The target was a Ubiquitin Mut7-C domain-containing protein from Pseudomonadota.

Target sequence, possibly a single domain of the protein: MRITFKLFATLTDYLPADARRSNQLSLEVSPDAPISQIIEPFGLPPKLVHLVLVNGKYVEPDKRMSTTLSEGDVLAIWPPIAGG

Starting nanobody (VHH), numbered sequentially rather than by an antibody scheme: QVQLVESGGGLVQAGDSLRVSCAGSGFAFDNYIMGWFRQAPGKEREFVASIFWGGGTNYADSVRGRFTISRDNAESMMYLQMNSLKPEDTAVYYCAAIRYVTTYLRVPTNWDYWGQGTQVTVSS

Folding the sequences together gives this model.
């Protein structure tokens, strides 16, 4: 199945060069793959994986190993942005 | 126009090390996921290792800790360092490339481009 994967702010550095301007990729994923498996190969520093959203809805850290996606879903990840 | 060319295969003894290489041309190398597959006689092609454009790696369990995949994007090269080789590692090793990300990276039919293969033979 196909989803849209978005990385925001400093996380855009972990996209391939031709995807950094748009901050997104189209991904082909298994319907059985949980979020944690989908994102692992990108090598995101765990401390920067702060907000994980599916179609704009927050996914709690303890649910990321078991939450799967559907055709056309948008998976978005934000780093901690709250500065002093 | 995309070409992947493997080199560095050969005959070695069990316990030896060997490094195989893959040269890529005709595409923007640093936008592709690169991988190694292998095929032993009478067996299906099986996943060995993959490496993302930024260096993130994944390994088959049978080779983890013994094999190291690496890439040099400036030279459009990918490498597989194979240590502690065993007779069961005997196979033709194939370089492969895919542009888009999928969780099905271990399935050979999901990869778009292939090299011709290089033979690695490990004698006991």
């Amino acid at each position: 199945m196909r989803i849209t994967f978005k990385l925001f702010a400093t996380l855009t550095d972990y996209l391939p060069a031709d995807a950094r301007r748009s901050n997104q990729l189209s991904l082909e994923v298994s319907p059985d793959a949980p979020i944690s498996q989908i994102i692992e190969p990108f090598g995101l520093p765990p401390k920067l994986v702060h907000l994980v959203l599916v179609n704009g809805k927050y996914v709690e850290p303890d649910k990321r190993m078991s939450t799967t996606l559907s055709e056309g879903d948008v998976l978005a990840i934000w780093p901690p942005i709250a500065g002093g | 126009q995309v070409q992947l060319v493997e080199s560095g295969g050969g005959l070695v003894q069990a316990g030896d090390s060997l490094r195989v290489s893959c040269a890529g041309s005709g595409f923007a190398f640093d936008n592709y996921i690169m991988g190694w597959f292998r095929q032993a006689p009478g067996k299906e092609r099986e996943f060995v290792a993959s490496i993302f454009w930024g260096g993130g790696t994944n390994y088959a369990d049978s080779v983890r800790g013994r094999f190291t995949i690496s890439r040099d994007n400036a030279e459009s090269m990918m490498y597989l360092q194979m240590n502690s080789l065993k007779p069961e590692d005997t196979a033709v090793y194939y370089c492969a490339a895919i542009r888009y990300v999928t969780t099905y990276l271990r399935v050979p039919t999901n990869w778009d481009y292939w090299g011709q293969g290089t033979q690695v033979t490990v004698s006991s």

All structures and binding outcomes described here were computed, and none rests on an experimental measurement.

## Design 1: positions 31 and 102

The binder first received Asn31→His/Thr102→Asn, in its binding loops CDR1 and CDR3. The starting nanobody could not be placed reliably on the target, so the contacts of its residues were unknown. The variant was predicted to bind worse. Its own placement was also uncertain, leaving no structural explanation, and the starting sequence was kept.

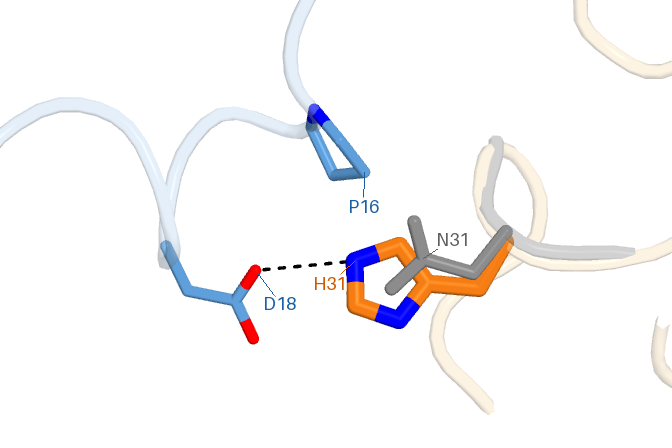
Asn31→His near target Pro16 and Asp18, with the old binder overlaid on the new pose, the old side chain gray, the new one orange and target residues blue. Dashes in these pictures mark polar contacts in a single prediction; the discussion ignores those that don't recur across predictions.

## Design 2: positions 52 and 101

Phe52→Lys/Val101→Trp exchanged an aromatic ring in CDR2 for a positive charge and put a bulky indole in CDR3. Predicted binding was worse than for the start. No dependable binding mode emerged, so neither the charge nor the bulk could be singled out.

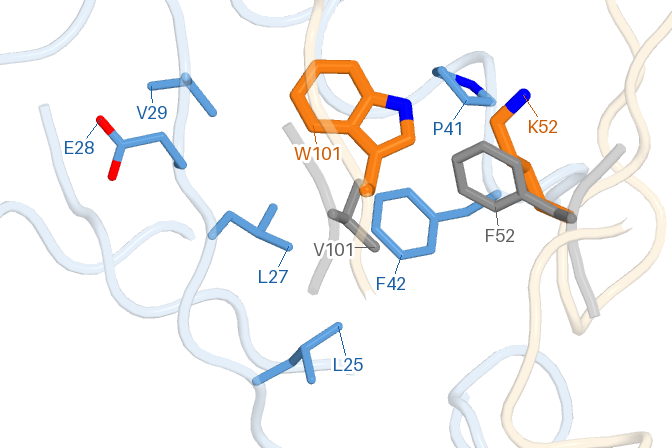
Phe52→Lys/Val101→Trp with target Leu25, Leu27, Glu28, Val29, Pro41 and Phe42.

## Design 3: positions 53 and 104

Two aromatic residues of the starting binder lost their hydrogen-bonding groups in Trp53→Phe/Tyr104→Phe. This design was predicted to bind about as well as the start and was not carried forward. It did adopt a defined pose, with binder Phe53 against target Leu15 and Pro16, and binder Phe104 along target Glu28, Val29 and Ser30. Both patches apparently accepted a nonpolar ring.

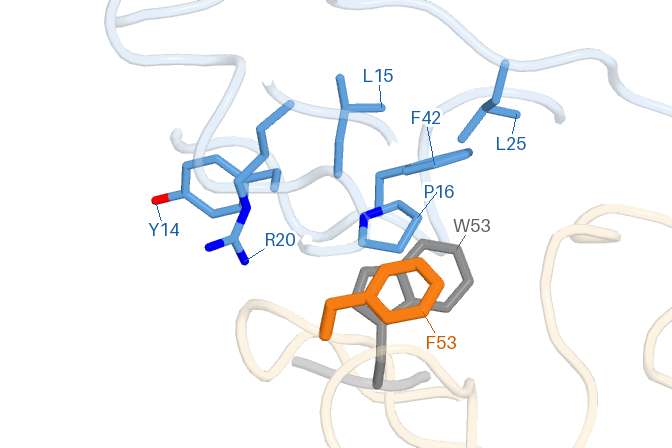
Trp53→Phe among target Tyr14, Leu15, Pro16, Arg20, Leu25 and Phe42.

## Design 4: positions 103 and 104

Thr103→Val/Tyr104→Asp removed a hydroxyl from the starting CDR3 and replaced the adjacent ring with a carboxylate. The result was predicted to bind worse and was set aside. Its contacts could not be assigned, although a short, charged side chain would plausibly pack less well than a ring.

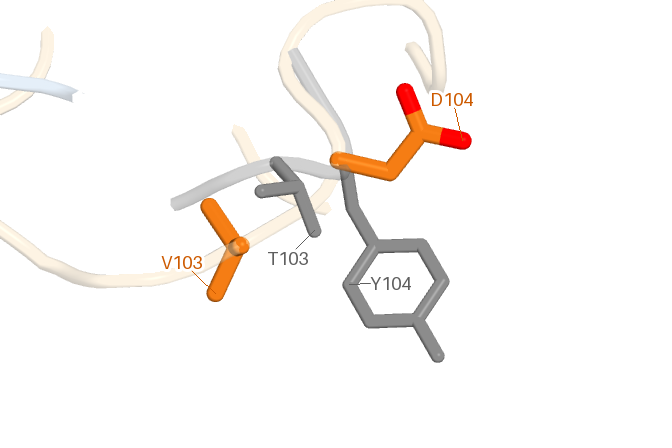
Thr103→Val/Tyr104→Asp, with the old binder overlaid on the new pose and no target residue near enough to draw.

## Design 5: positions 31 and 101

Again from the start, Asn31→Glu/Val101→Met added a negative charge to CDR1 and a longer, flexible nonpolar side chain to CDR3. Modelled binding worsened. With the orientation on the target unresolved, the cause stayed open, and neither substitution was kept.

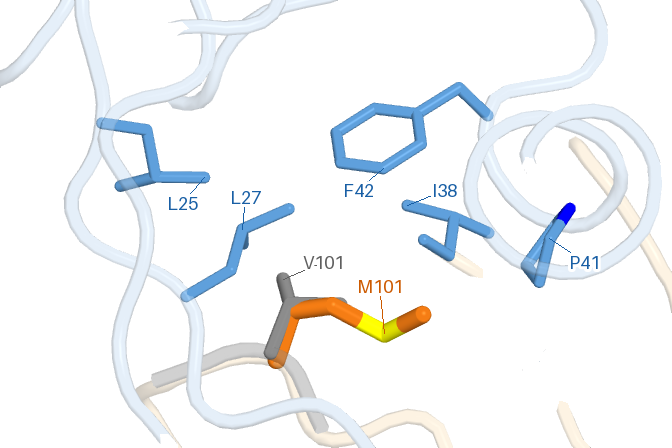
Val101→Met with target Leu25, Leu27, Ile38, Pro41 and Phe42.

## Design 6: positions 52 and 104

Phe52→Ala/Tyr104→Leu turned two aromatic side chains into smaller aliphatic ones. Predicted binding was essentially unchanged, and the start remained the best design so far. Since neither had a trustworthy pose, the tie said little about the value of either ring in a formed interface.

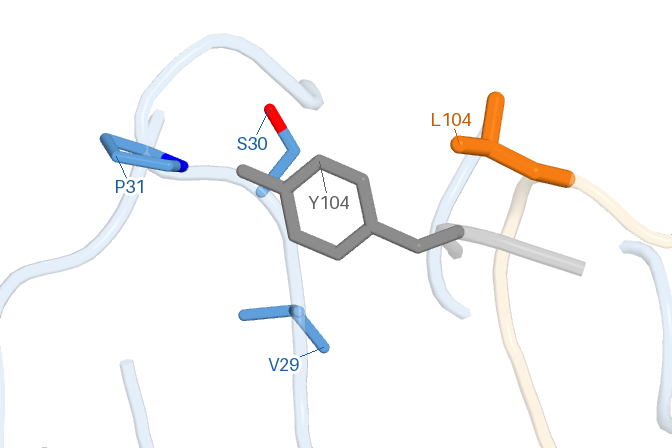
Tyr104→Leu beside target Val29, Ser30 and Pro31.

## Design 7: positions 58 and 101

Asn58→Val/Val101→Gln made a CDR2 position nonpolar and a CDR3 position polar, where neither original residue had known contacts. The pair was predicted to bind better and became the best design so far. The nanobody now took a clear position, its Val58 resting on target Pro41 and its Gln101 on target Leu27. Valine suits the nonpolar face of a proline ring, and glutamine can pack through its methylene groups while offering a polar tip. Either substitution, or both, could have supplied the gain.

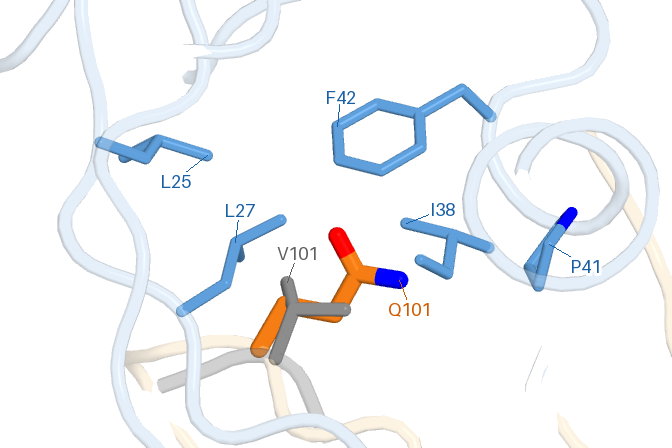
Val101→Gln with target Leu25, Leu27, Ile38, Pro41 and Phe42.

## Design 8: positions 99 and 101

Arg99→Lys/Gln101→Leu was made in design 7, whose Arg99 formed a salt bridge with target Asp18 while its Gln101 lay against target Leu27. The variant was predicted to bind far worse, and the defined pose vanished. Lysine keeps the charge but lacks arginine's reach and paired hydrogen-bond donors, while leucine has no amide. Preserving only charge and rough size may therefore have been insufficient.

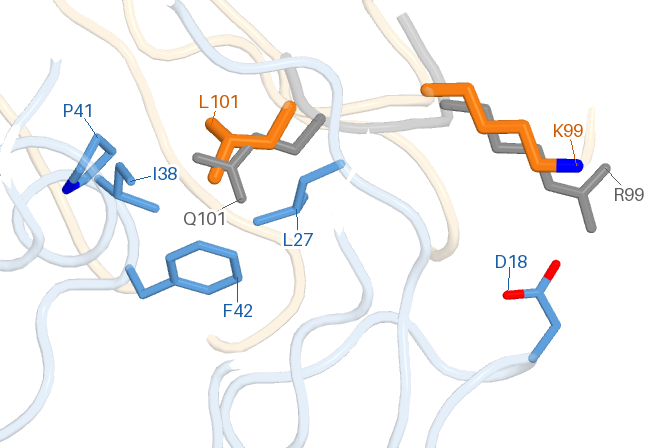
Arg99→Lys/Gln101→Leu with target Asp18, Leu27, Ile38, Pro41 and Phe42.

## Design 9: positions 53 and 56

Trp53→Gln/Gly56→Trp in effect moved a tryptophan along CDR2. Binder Trp53 had covered target Leu15, Pro16, Leu25 and Phe42, whereas binder Gly56 only grazed target Pro41, Phe42 and Gly43. Predicted binding was much worse than for design 7, and no reliable pose remained. Glutamine was probably a poor match for the hydrophobic patch, and an indole in place of glycine may have crowded the interface.

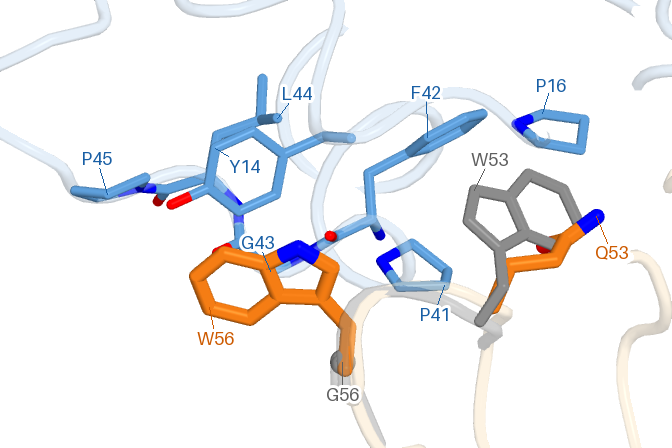
Trp53→Gln/Gly56→Trp overlaid on the earlier design's pose, near target Tyr14, Pro16, Pro41, Phe42 and Gly43.

## Design 10: positions 31 and 104

Next came Asn31→Asp/Tyr104→Trp. Binder Asn31 had hydrogen-bonded to the backbone of target Ala17 and touched target Asp18, and binder Tyr104 had lain along target Glu28, Val29 and Ser30. This design was predicted to bind worse than design 7, and its placement was uncertain. The new aspartate may have been repelled by target Asp18, or the tryptophan may have been too large for its site.

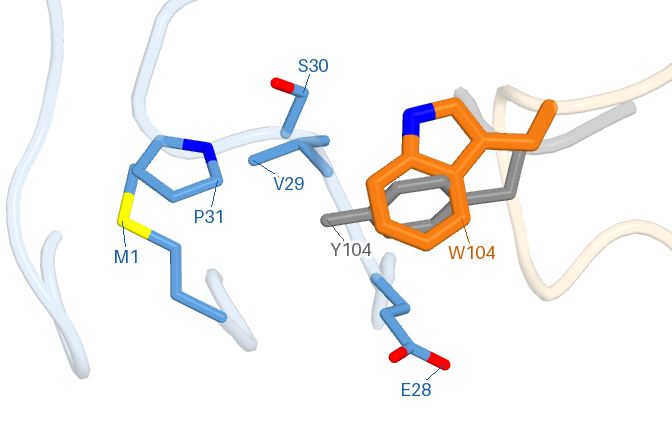
Tyr104→Trp beside target Met1, Glu28, Val29, Ser30 and Pro31.

## Design 11: positions 57 and 104

Thr57→Ser/Tyr104→Leu trimmed a threonine that just brushed target Pro41 and replaced the ring lying on target Glu28, Val29 and Ser30. Predicted to bind far better, it succeeded design 7 as the best design so far.

Both new residues kept their predecessors' partners, and the added contacts arose elsewhere. Binder Asp30 packed against target Ala17 and shared a backbone hydrogen bond with it, while binder Tyr100 hydrogen-bonded to target Arg2. The smaller side chains may have let the nanobody settle more closely. The same leucine had brought no net gain alongside Phe52→Ala in design 6, so any benefit from it was either masked there or dependent on context.

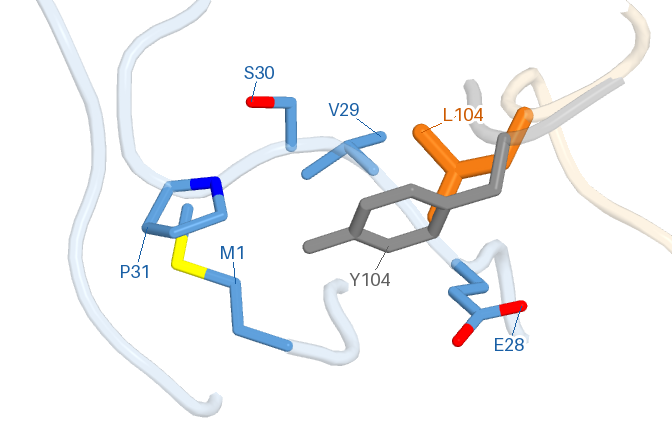
Tyr104→Leu beside target Met1, Glu28, Val29, Ser30 and Pro31.

## Design 12: positions 54 and 103

Gly54→Leu/Thr103→Glu enlarged two residues of design 11. The glycine had made glancing contact with target Asp13 and Tyr14. The threonine had packed against target Leu27 and hydrogen-bonded to the backbone of target Glu28 through both its main chain and its hydroxyl. Modelled binding was far worse, and the pose became indeterminate. Glutamate removed that hydroxyl and brought negative charge near an acidic residue, a likely penalty, and leucine may have lacked room.

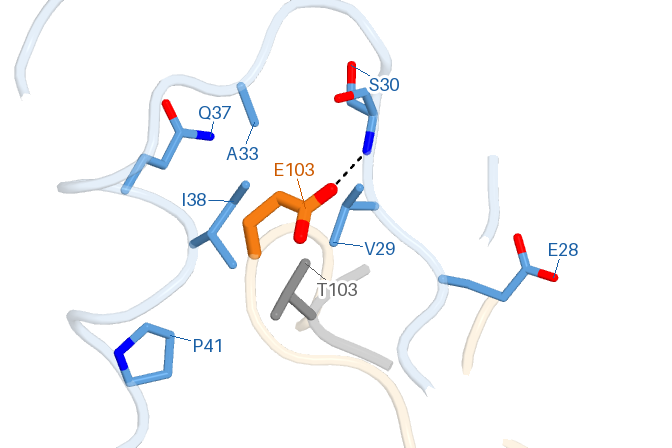
Thr103→Glu with target Glu28, Val29, Ser30, Ala33, Gln37, Ile38 and Pro41.

## Design 13: positions 30 and 58

Asp30→Tyr/Val58→Phe introduced rings where the binder had met target Ala17 and Pro41, respectively. The variant was predicted to bind much worse than design 11 and could not be positioned with confidence. A backbone hydrogen bond like that of binder Asp30 needs no particular side chain, but it does need close approach, which added bulk at either site may have prevented.

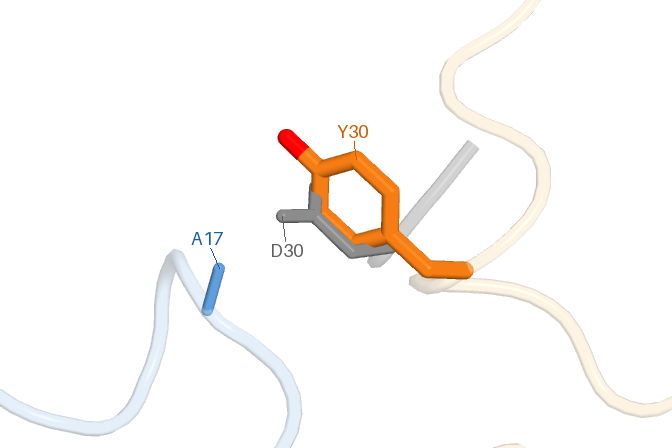
Asp30→Tyr next to target Ala17.

## Design 14: positions 57 and 100

In Ser57→Gly/Tyr100→Ile, the outgoing serine had scarcely reached target Pro41, while the tyrosine had hydrogen-bonded to target Arg2 and rested on target Arg2 and Glu28. The design was predicted to bind far worse, so design 11 stood. Binder Gly57 still skimmed the proline, but binder Ile100 found no lasting partner. Also lost were the salt bridge from binder Arg99 to target Asp18 and the hydrogen bond from binder Thr102 to target Glu28. A β-branched isoleucine may have distorted CDR3, although glycine could also have loosened CDR2.

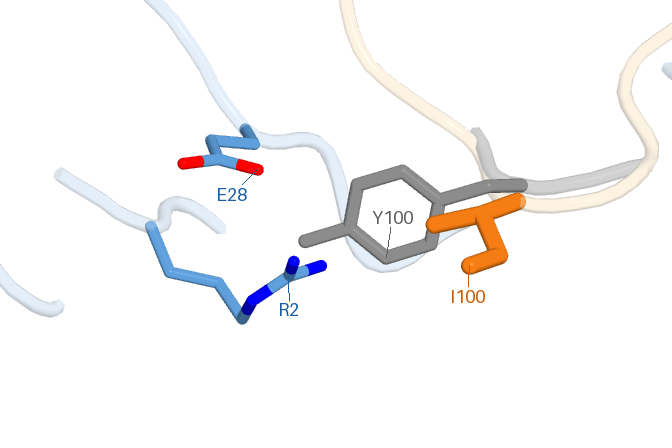
Tyr100→Ile with target Arg2 and Glu28.

## Design 15: positions 98 and 100

Ile98→Ser/Tyr100→Lys replaced an isoleucine with no persistent target contact and the tyrosine that engaged target Arg2 and Glu28. This variant was predicted to bind better and became the best design so far. Neither new residue touched the target consistently, so the contacts did not explain the gain. A change in loop shape or long-range attraction to the acidic target surface may have contributed. The tyrosine's contacts were evidently dispensable here, suggesting that their loss alone did not account for design 14.

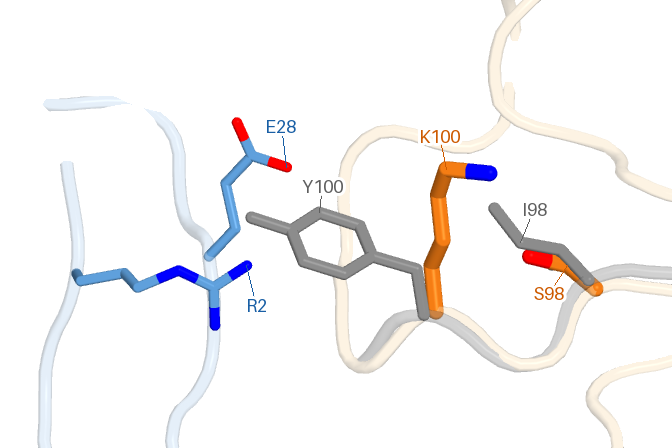
Ile98→Ser/Tyr100→Lys with target Arg2 and Glu28.

## Design 16: positions 58 and 99

Val58→Tyr/Arg99→Gln altered the valine seated on target Pro41 and the arginine paired with target Asp18. Compared with design 15, predicted binding was far worse. Binder Tyr58 lay against target Glu40 instead, and binder Gln99 made no stable contact. The binder's Asn31 gained a hydrogen bond to target Asp18, but its Asp30 stopped packing against target Ala17. The new bond probably could not repay the missing salt bridge and proline contact.

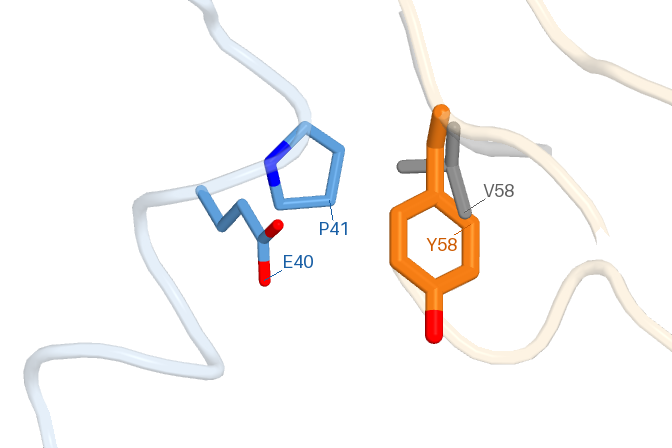
Val58→Tyr beside target Glu40 and Pro41.

## Design 17: positions 54 and 101

Gly54→Asn/Gln101→Val added a side chain near target Asp13 and Tyr14 and restored the original CDR3 valine. In design 15, binder Gln101 packed against target Leu25, hydrogen-bonded to the backbone of target Ser26 and paired main chain to main chain with target Glu28. The variant was predicted to bind much worse and had no well-defined pose. Valine cannot supply the amide's hydrogen bond, and position 54 may have required glycine's small size or flexibility, as design 12 also suggested.

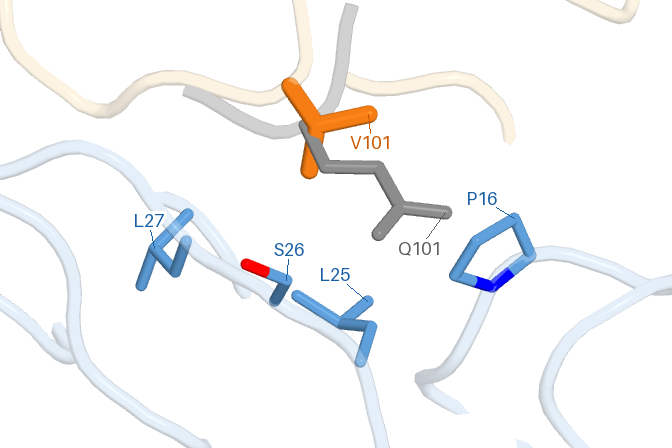
Gln101→Val with target Pro16, Leu25, Ser26 and Leu27.

## Design 18: positions 52 and 53

Phe52→Trp/Trp53→Leu redistributed bulk in CDR2. The phenylalanine had sat on target Pro41 and Phe42, and the tryptophan had spanned target Leu15, Pro16, Leu25 and Phe42. Computed binding was far worse than for design 15.

Binder Trp52 kept the phenylalanine's partners and added target Pro16, the only residue that binder Leu53 still reached. Binder Asp30 and Asn31 lost their hold on target Ala17, although binder Val58 gained contact with target Glu40 and binder Thr102 bonded to the backbone of target Glu28. The nanobody seemed to have shifted, perhaps because leucine could not cover the patch as the indole had.

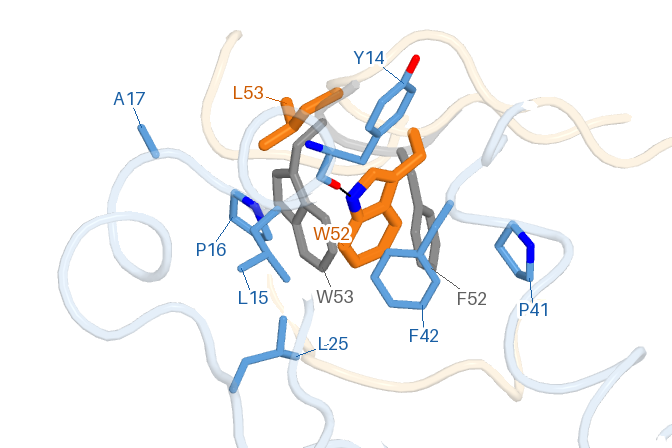
Phe52→Trp/Trp53→Leu among target Leu15, Pro16, Ala17, Leu25, Pro41 and Phe42.

## Design 19: positions 101 and 104

Gln101→Lys/Leu104→Asn changed the glutamine that engaged target Leu25, Ser26 and Glu28, and the leucine lying along target Glu28, Val29 and Ser30. The pair was predicted to bind far worse than design 15. Neither replacement stayed in contact with the target, and binder Val58, Thr102 and Thr103 lost their respective interactions with target Pro41, Glu28 (a hydrogen bond) and Leu27. Changing both ends of this CDR3 segment probably loosened it from the target strand.

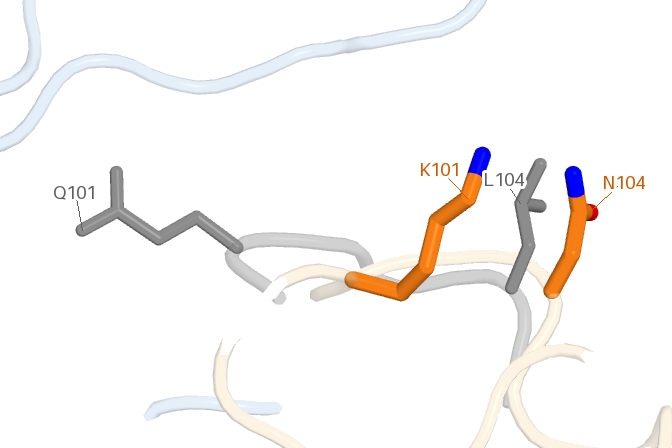
Gln101→Lys/Leu104→Asn, with the old binder overlaid on the new pose and no target residue near enough to draw.

## The final design

Design 15 was the best overall and was predicted to bind far better than the start. It carried Thr57→Ser/Asn58→Val/Ile98→Ser/Tyr100→Lys/Val101→Gln/Tyr104→Leu, and its interface was modelled with confidence.

Final sequence: QVQLVESGGGLVQAGDSLRVSCAGSGFAFDNYIMGWFRQAPGKEREFVASIFWGGGSVYADSVRGRFTISRDNAESMMYLQMNSLKPEDTAVYYCAASRKQTTLLRVPTNWDYWGQGTQVTVSS

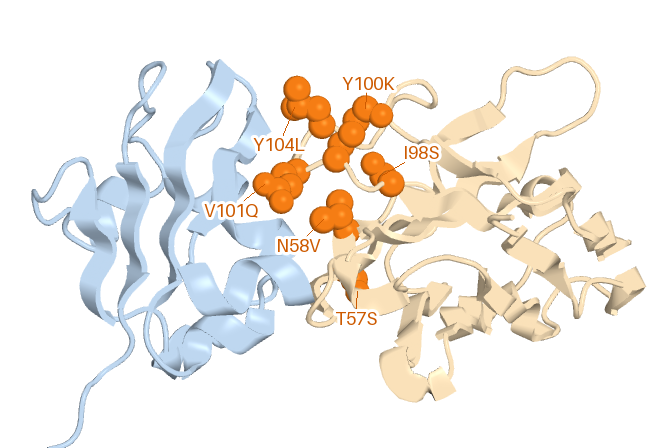
The whole final complex, with the target pale blue, the binder pale orange and side chains that differ from the start as orange spheres.

## What the target wants from a binder

Because substitutions came in pairs, preferences at single positions remain inferences. The predictions favored nonpolar CDR2 side chains of matched size: binder Trp53 across target Leu15, Pro16, Leu25 and Phe42, binder Phe52 on target Pro41 and Phe42, and a compact binder Val58 against that same proline.

Along the target strand from Leu25 to Val29, they favored a CDR3 that combined packing with hydrogen bonds. The binder's Gln101 amide and Thr103 hydroxyl engaged the target backbone, its Thr102 bonded to target Glu28, and its Leu104 supplied moderate nonpolar bulk. At target Ala17 and Asp18, they favored hydrogen bonds from the backbone of binder Asp30 and the neutral amide of binder Asn31, with a salt bridge from binder Arg99. Binder positions 98 and 100 needed no direct contact.

The changes to avoid were those that accompanied worse predicted binding: enlarging the binder's Gly54 or Gly56, placing rings at its positions 30 or 58, giving up the aromatic at 53, replacing its Asn31, Arg99, Gln101 or Thr103, and putting either tryptophan or a short polar side chain at 104.